# Nanobody swaps against a zinc ribbon protein

The target is a TFIIB-type zinc ribbon-containing protein from Spirochaetia.

Target sequence: MSGGQNVKSVRIWRTLNVDEVKEQTMLIEDLYGFCGNCRAVGLNYLTDAACKECGTQFKYLASKLKDPAEIGKILNRIKKEGLSYQLIDRDHFERASAHDAVNKLFG

Starting nanobody, numbered sequentially along the chain: QVQLQESGGGLVQAGGSLRLSCAASGNIGSIASMGWYRQAPGKEREFVAGIHSTRTRYADSVKGRFTISRDNAKNTVYLQMNSLKPEDTAVYYCAATLEGPFSRYWGQGTQVTVSS

Computed backbone of the complex, before any changes:
Amino acid sequence: MSGGQNVKSVRIWRTLNVDEVKEQTMLIEDLYGFCGNCRAVGLNYLTDAACKECGTQFKYLASKLKDPAEIGKILNRIKKEGLSYQLIDRDHFERASAHDAVNKLFG
Amino acid sequence: QVQLQESGGGLVQAGGSLRLSCAASGNIGSIASMGWYRQAPGKEREFVAGIHSTRTRYADSVKGRFTISRDNAKNTVYLQMNSLKPEDTAVYYCAATLEGPFSRYWGQGTQVTVSS
Repeated sequence: MSGGQNVKSVRIWRTLNVDEVKEQTMLIEDLYGFCGNCRAVGLNYLTDAACKECGTQFKYLASKLKDPAEIGKILNRIKKEGLSYQLIDRDHFERASAHDAVNKLFG
Repeated sequence: QVQLQESGGGLVQAGGSLRLSCAASGNIGSIASMGWYRQAPGKEREFVAGIHSTRTRYADSVKGRFTISRDNAKNTVYLQMNSLKPEDTAVYYCAATLEGPFSRYWGQGTQVTVSS
């Protein structure tokens, strides 16, 4: 009898450019987050489609996707507001971002 | 390698005021933003207030009652909490977000208890 919500953990890193994703991601903790481009805090992903400090347009939300209930909460909020963010596993995103920075430093 | 030390928590009656402090030390030149979060028992940690560059932001639940400010000479941020309510009872954490990798540092937290 569930509502039929698809709970998806989107791990899209293999198919996306690291720099593009970093510049268009909000890193969230529940409702609020910070800008992946400039580190501005207190952004609300339901109302702040763009960073109010640097102007980047957010396409991605990076969250700690620990369980399906938390994923479902985020997806339901997004759907209710008619928003189209893609969810990213924050731990994977942070590791990929660190790896890319090391490669650019030494490469 | 940023250390954050909170102080100023305690017990206060509803309607009262309290000021929290967070002193930053270590590699403070890498800090891009600082803020306050809180966590009540059985709840997720939630954003309270933050400062980035010269701009401040507040969660809706504290707007008009809480004020974040910064003393750059002391590398310290403050949270002035006025008109406190029992629902403000929580452990308050200072957080700093760094320029480089998406590293975030947290203090150990300070308890704020608002009695009715």

All structures and outcomes here come from model predictions, and none has been measured.

## Mutant 1

Problem: What happens when the starting binder takes H to I at position 52, in CDR2?

Solution: It is predicted to bind much worse. H52 hydrogen-bonds to the backbone of target C38 and lies against C38, R39 and A40. Isoleucine's side chain cannot form that bond, which may be why the mutant has no reliably modelled pose. The starting design remains the running best.

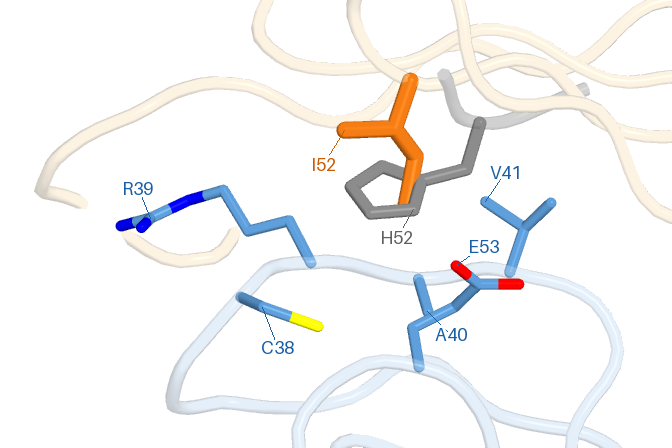
H to I at position 52 near target C38, R39 and A40, with the old side chain gray, the new one orange and target residues blue. The close-ups each come from a single predicted structure, whose polar contacts are dashed; the description keeps to bonds found in a majority of the models.

## Mutant 2

Problem: How does the binder fare with R to V at position 57 (CDR2) and P to G at position 101 (CDR3)?

Solution: Predicted affinity rises, and this mutant becomes the running best. V57 gives up a salt bridge to target E53 and contact with G42, and only grazes V41. However, G101 makes a backbone hydrogen bond to target R39, which proline merely brushed. Glycine's flexibility may let the loop settle there, though neither swap is tested alone.

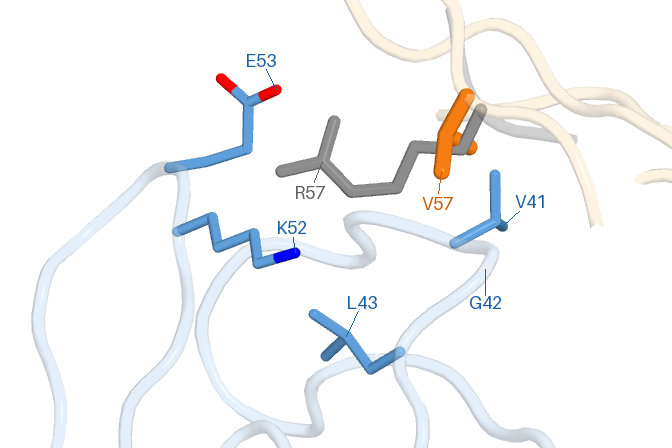
R to V at position 57 near target V41, G42 and E53.

## Mutant 3

Problem: What follows from H to W at position 52 with G to P at position 101?

Solution: This mutant is expected to be a much weaker binder and is set aside. It cannot be placed on the target with confidence. The swaps put two hydrogen bonds at risk, from H52 to target C38 and from G101 to target R39. Tryptophan's bulk, proline's rigidity or both could be responsible.

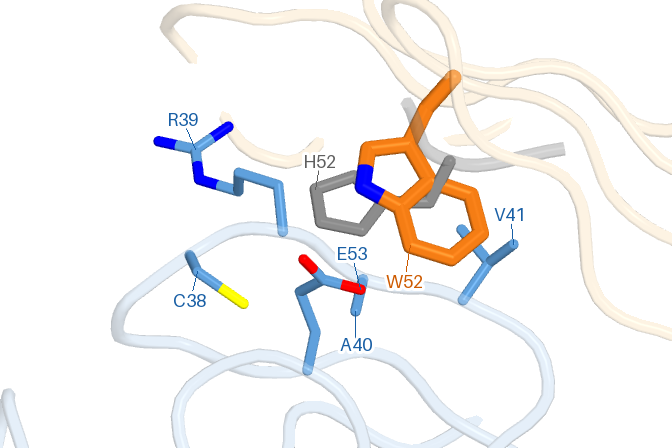
H to W at position 52 near target C38, R39 and E53.

## Mutant 4

Problem: What is the effect of M to F at position 34 (CDR1) with G to D at position 101?

Solution: Predicted affinity is lower, so neither swap is kept. F34, like the methionine, has only marginal contact with target V41, and D101 retains the backbone bond to target R39. These contacts do not explain the decline.

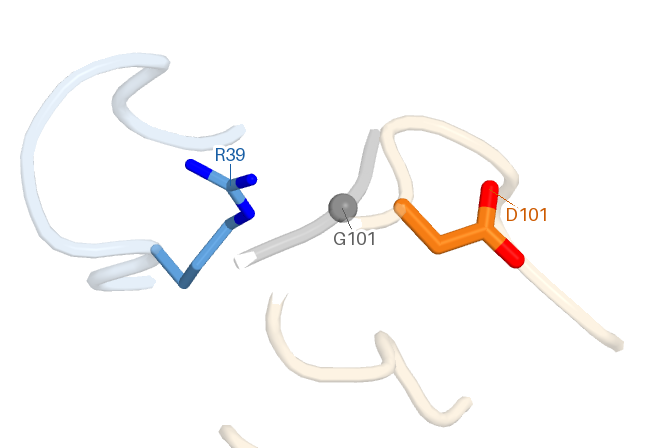
G to D at position 101 beside target R39.

## Mutant 5

Problem: How does G to D at position 101 fare alongside R to Y at position 104, also in CDR3?

Solution: The pair is predicted to weaken binding and is dropped. Y104 still rests against target E29 and F34, but a neutral ring cannot replace arginine's salt bridge to E29. This time D101 also loses the backbone bond to target R39. Either loss could matter.

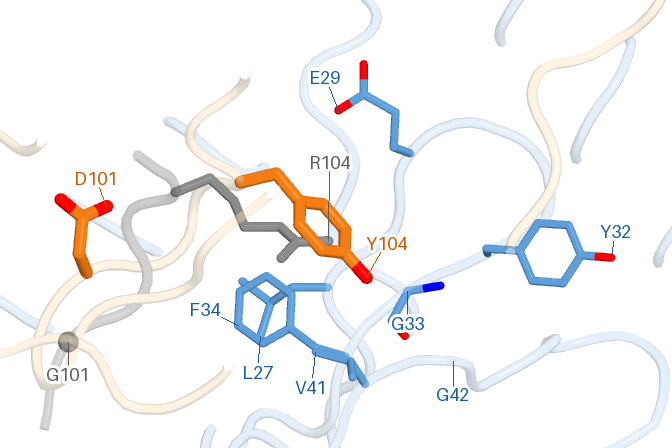
R to Y at position 104 and G to D at position 101, with target E29, Y32 and F34 drawn.

## Mutant 6

Problem: What does F to A at position 102, in CDR3, do?

Solution: Predicted affinity falls, so F102 stays. It contacts target K22, L27, G36, R39, F93, E94 and S97, and its backbone hydrogen-bonds to R90. Alanine reaches only F93 and E94. The ring probably fills a partly hydrophobic hollow that a methyl group leaves open.

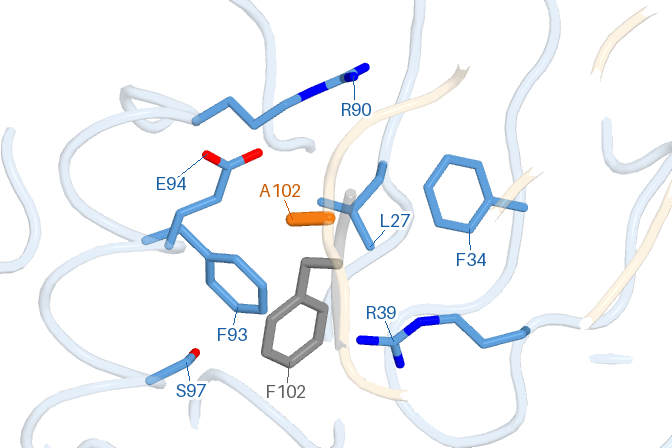
F to A at position 102 among target L27, F93, E94 and S97.

## Mutant 7

Problem: What happens with L to R at position 98 and F to R at position 102, both in CDR3?

Solution: The mutant is predicted to bind far worse and is discarded. No dependable pose emerges. L98 only skimmed target R39, while F102 sat among target L27, F93 and their neighbours. Charge may suit that hollow poorly, and either arginine could be repelled by R39.

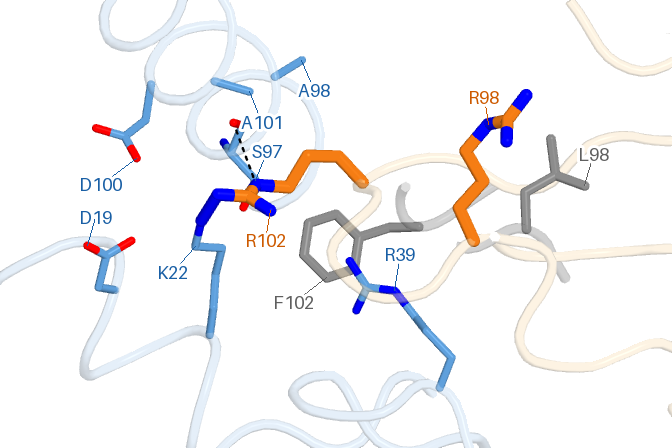
F to R at position 102 and L to R at position 98, with target K22, R39 and S97 drawn.

## Mutant 8

Problem: What comes of V to R at position 57 with S to R at position 103, in CDR3?

Solution: This mutant is expected to be a stronger binder and becomes the running best. Where valine grazed target V41, R57 restores the salt bridge to E53 and lies along K52, despite their shared positive charge. R103, like serine, hardly meets target E94, and binder F102 loses contact with that residue. The salt bridge is a plausible cause, but the two swaps cannot be separated.

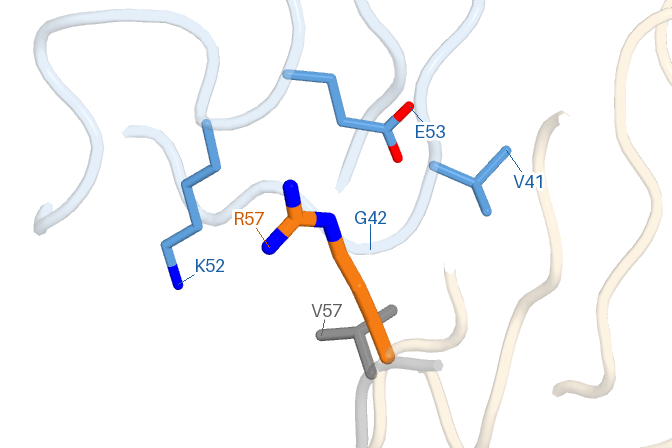
V to R at position 57 near target K52 and E53.

## Mutant 9

Problem: How does the binder respond to H to R at position 52?

Solution: Predicted affinity is higher, making this the running best. R52 gives up histidine's bond to the target C38 backbone and its contacts with R39 and A40. It still touches C38, and a hydrogen bond to target E53 becomes a salt bridge, probably the main benefit. Elsewhere, binder E44 pairs with target R77 and moves clear of acidic D30 and E70, while binder L98 gains a backbone bond to target R39.

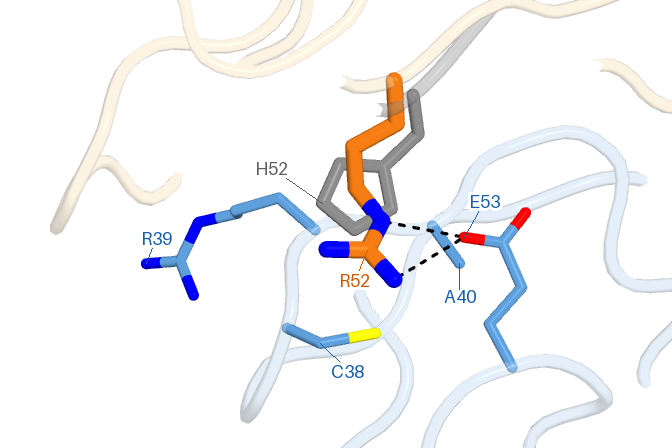
H to R at position 52 near target C38 and E53.

## Mutant 10

Problem: What is the result of R to W at position 52 with R to E at position 104?

Solution: Predicted affinity falls sharply, and both arginines stay. W52 touches target A40, V41 and E53 but forms no salt bridge. R104 paired with target E29 and D30 and hydrogen-bonded to the Y32 backbone. E104 loses those bonds and puts negative charge beside E29. Both acidic sites probably suffer.

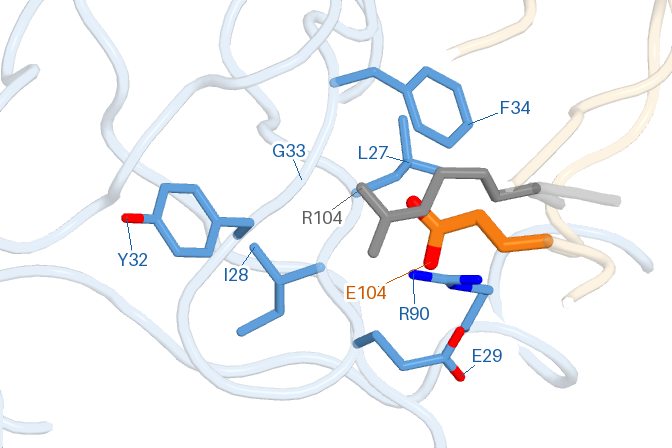
R to E at position 104 near target E29, Y32 and F34.

## Mutant 11

Problem: What does G to N at position 101 do?

Solution: The swap is predicted to weaken binding and is not kept. The backbone bond to target R39 survives, but binder F102 loses target E94 and binder R103 leaves target R90. New contacts elsewhere, including a bond from binder Y37 to the target G42 backbone, do not compensate. A side chain here may shift the loop.

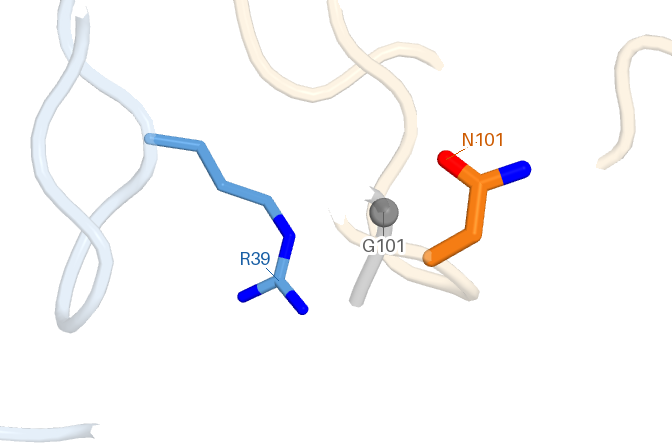
G to N at position 101 beside target R39.

## Mutant 12

Problem: What about G to S at position 101?

Solution: The mutant is expected to be a much weaker binder, so G101 stays. Again the bond to target R39 persists and binder R103 leaves target R90, while binder R52 fits less closely against target E53. The loop may need a backbone shape that favors glycine. The contacts do not clearly explain why serine costs more than the larger asparagine.

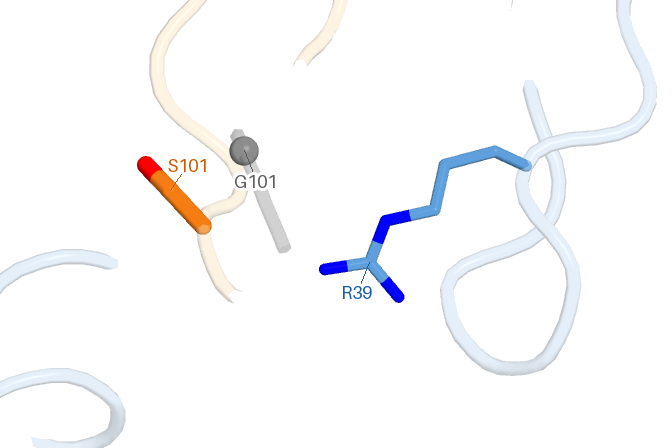
G to S at position 101 beside target R39.

## Mutant 13

Problem: How do R to N at position 52 and R to K at position 104 fare together?

Solution: Predicted affinity is far lower, and neither is adopted. N52 loses the salt bridge and scarcely reaches target E53. K104 keeps contact with target F34 but none of the bonds to E29, D30 or Y32, and binder R103 loses its salt bridge to target D91. Lysine preserves the charge, so arginine's reach and branched tip may matter, though the swap at 52 confounds this.

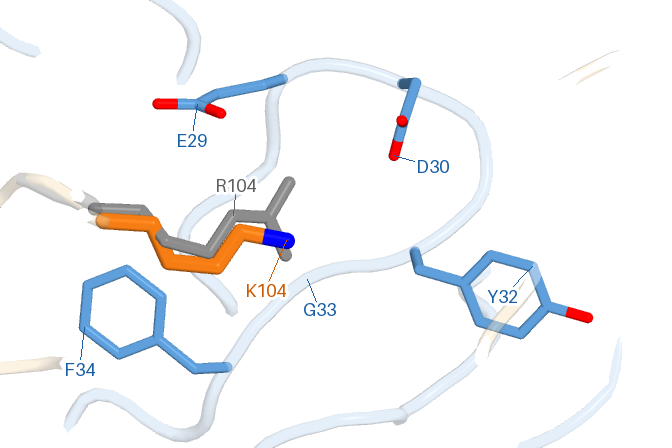
R to K at position 104 near target E29, D30 and F34.

## Mutant 14

Problem: What happens with R to I at position 52 and G to P at position 101?

Solution: The mutant is predicted to bind much worse, leaving the running best unchanged. I52 sits against target C38, A40 and E53 without a salt bridge, and P101 loses the backbone bond to target R39. Binder R55 now pairs with target E53, but that apparently cannot offset the losses.

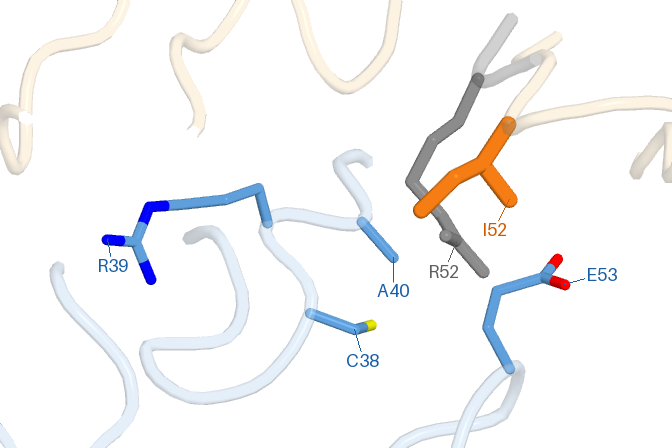
R to I at position 52 near target C38, A40 and E53.

## Mutant 15

Problem: What is the effect of T to V at position 97 with G to Q at position 100, both in CDR3?

Solution: Predicted affinity is about the same, and the running best is retained. V97 adds target R39 and V41 to threonine's contact with F34. Q100 loses glycine's backbone bond to target R39 and only brushes it and K22, while binder E99 gains such a bond. Gains and losses may cancel.

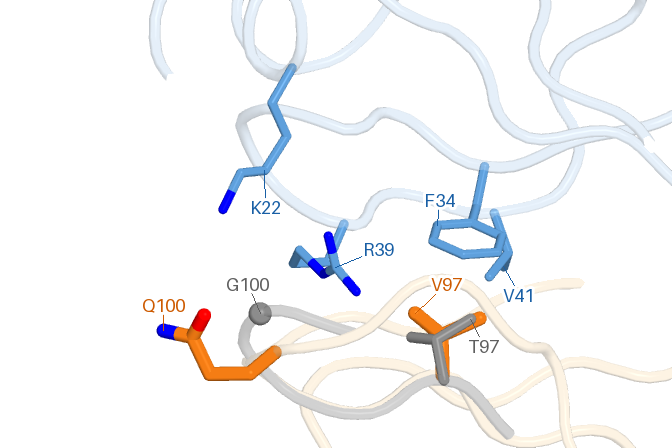
T to V at position 97 and G to Q at position 100 near target K22, F34, R39 and V41.

## Mutant 16

Problem: What does A to I at position 32, in CDR1, do?

Solution: Predicted affinity falls steeply, so A32 stays. Both side chains lie against target R39. With isoleucine, binder F102 gains contacts, but binder R103 loses target R90 and its salt bridge to D91. The bulkier residue may crowd R39 and displace CDR3.

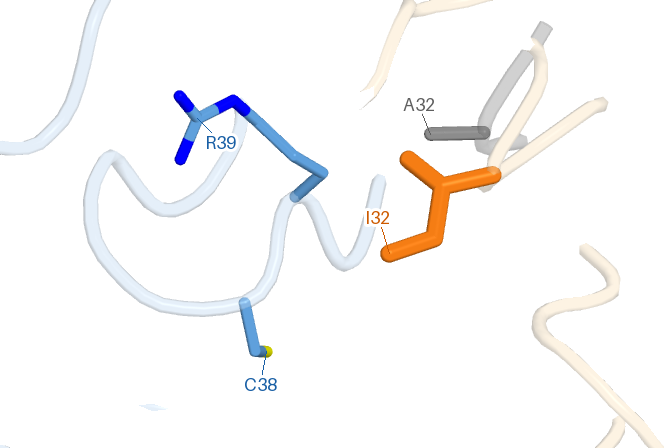
A to I at position 32 near target C38 and R39.

## Mutant 17

Problem: What follows from R to E at position 52 with L to V at position 98?

Solution: This mutant is expected to be a far weaker binder and is set aside. Its position on the target is too uncertain to read contacts from. Glutamate would face target E53 with a like charge where arginine made a salt bridge, so repulsion is plausible. The swap at 98 may also disturb the backbone bond to target R39.

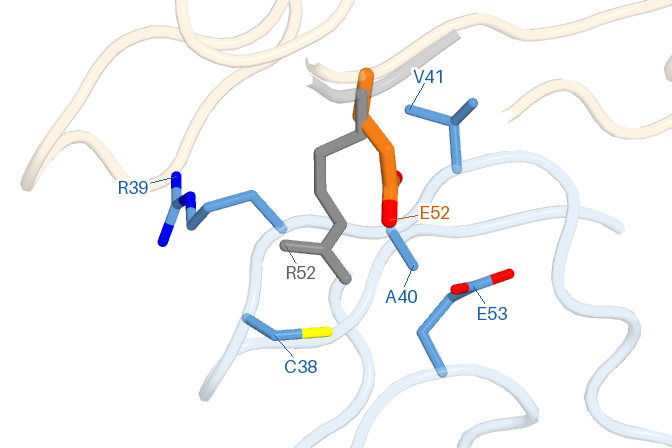
R to E at position 52 near target C38 and E53.

## Mutant 18

Problem: How does the binder fare with R to Y at position 55 (CDR2) and G to H at position 100?

Solution: The pair is predicted to weaken binding greatly and is not kept. Y55 touches target E53 as arginine did, but without the complementary charge. H100 loses the backbone bond to target R39, and binder R103 slips away from target R90. Mutant 15 lost G100's bond with no net cost, so that loss alone may not explain the drop.

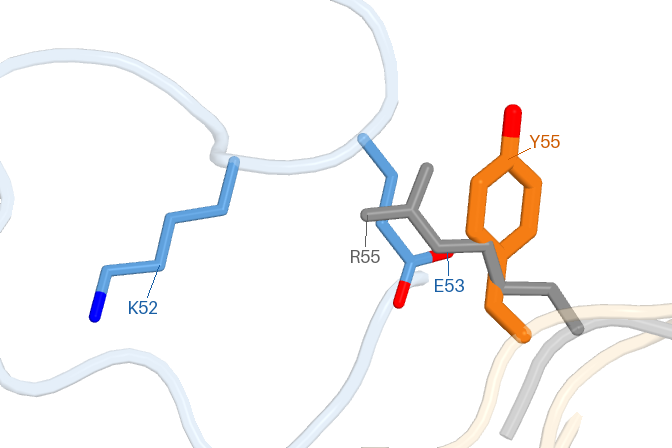
R to Y at position 55 near target K52 and E53.

## The overall best

Mutant 9 is the best design, with a confidently modelled interface and far higher predicted affinity than the start. It carries H to R at position 52, P to G at position 101 and S to R at position 103. Position 57 is arginine again.

Final sequence: QVQLQESGGGLVQAGGSLRLSCAASGNIGSIASMGWYRQAPGKEREFVAGIRSTRTRYADSVKGRFTISRDNAKNTVYLQMNSLKPEDTAVYYCAATLEGGFRRYWGQGTQVTVSS

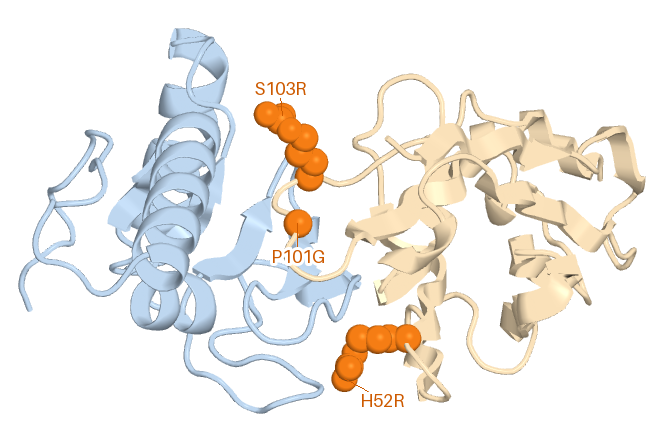
The whole final complex, with the target pale blue, the binder pale orange and side chains that differ from the start as orange spheres.

## What this target wants

The predictions favor arginines facing the target's acidic residues. Binder R52 and R57 pair with target E53, with R55 alongside. Binder R104 pairs with target E29 and D30, and binder R103 with target D91 and E94. Of these, only R52 is supported by a single swap.

Around target R39, they favor a close fit: a small A32, a hydrogen bond from S33, and backbone bonds from L98, G100 and G101, with glycine preferred at 101. They also favor a large aromatic residue at 102, against target L27 and F93. In the framework, F47 covers target Y32, V41 and G42, E44 pairs with target R77 and W106 bonds to target E29, though none of these three was varied.

The predictions argue against bulk at 32, a side chain at 101, a small residue at 102 and a hydrophobic one at 52. Acidic residues at 52 or 104 and other replacements for R104 also look unfavorable, although each appeared only alongside another swap.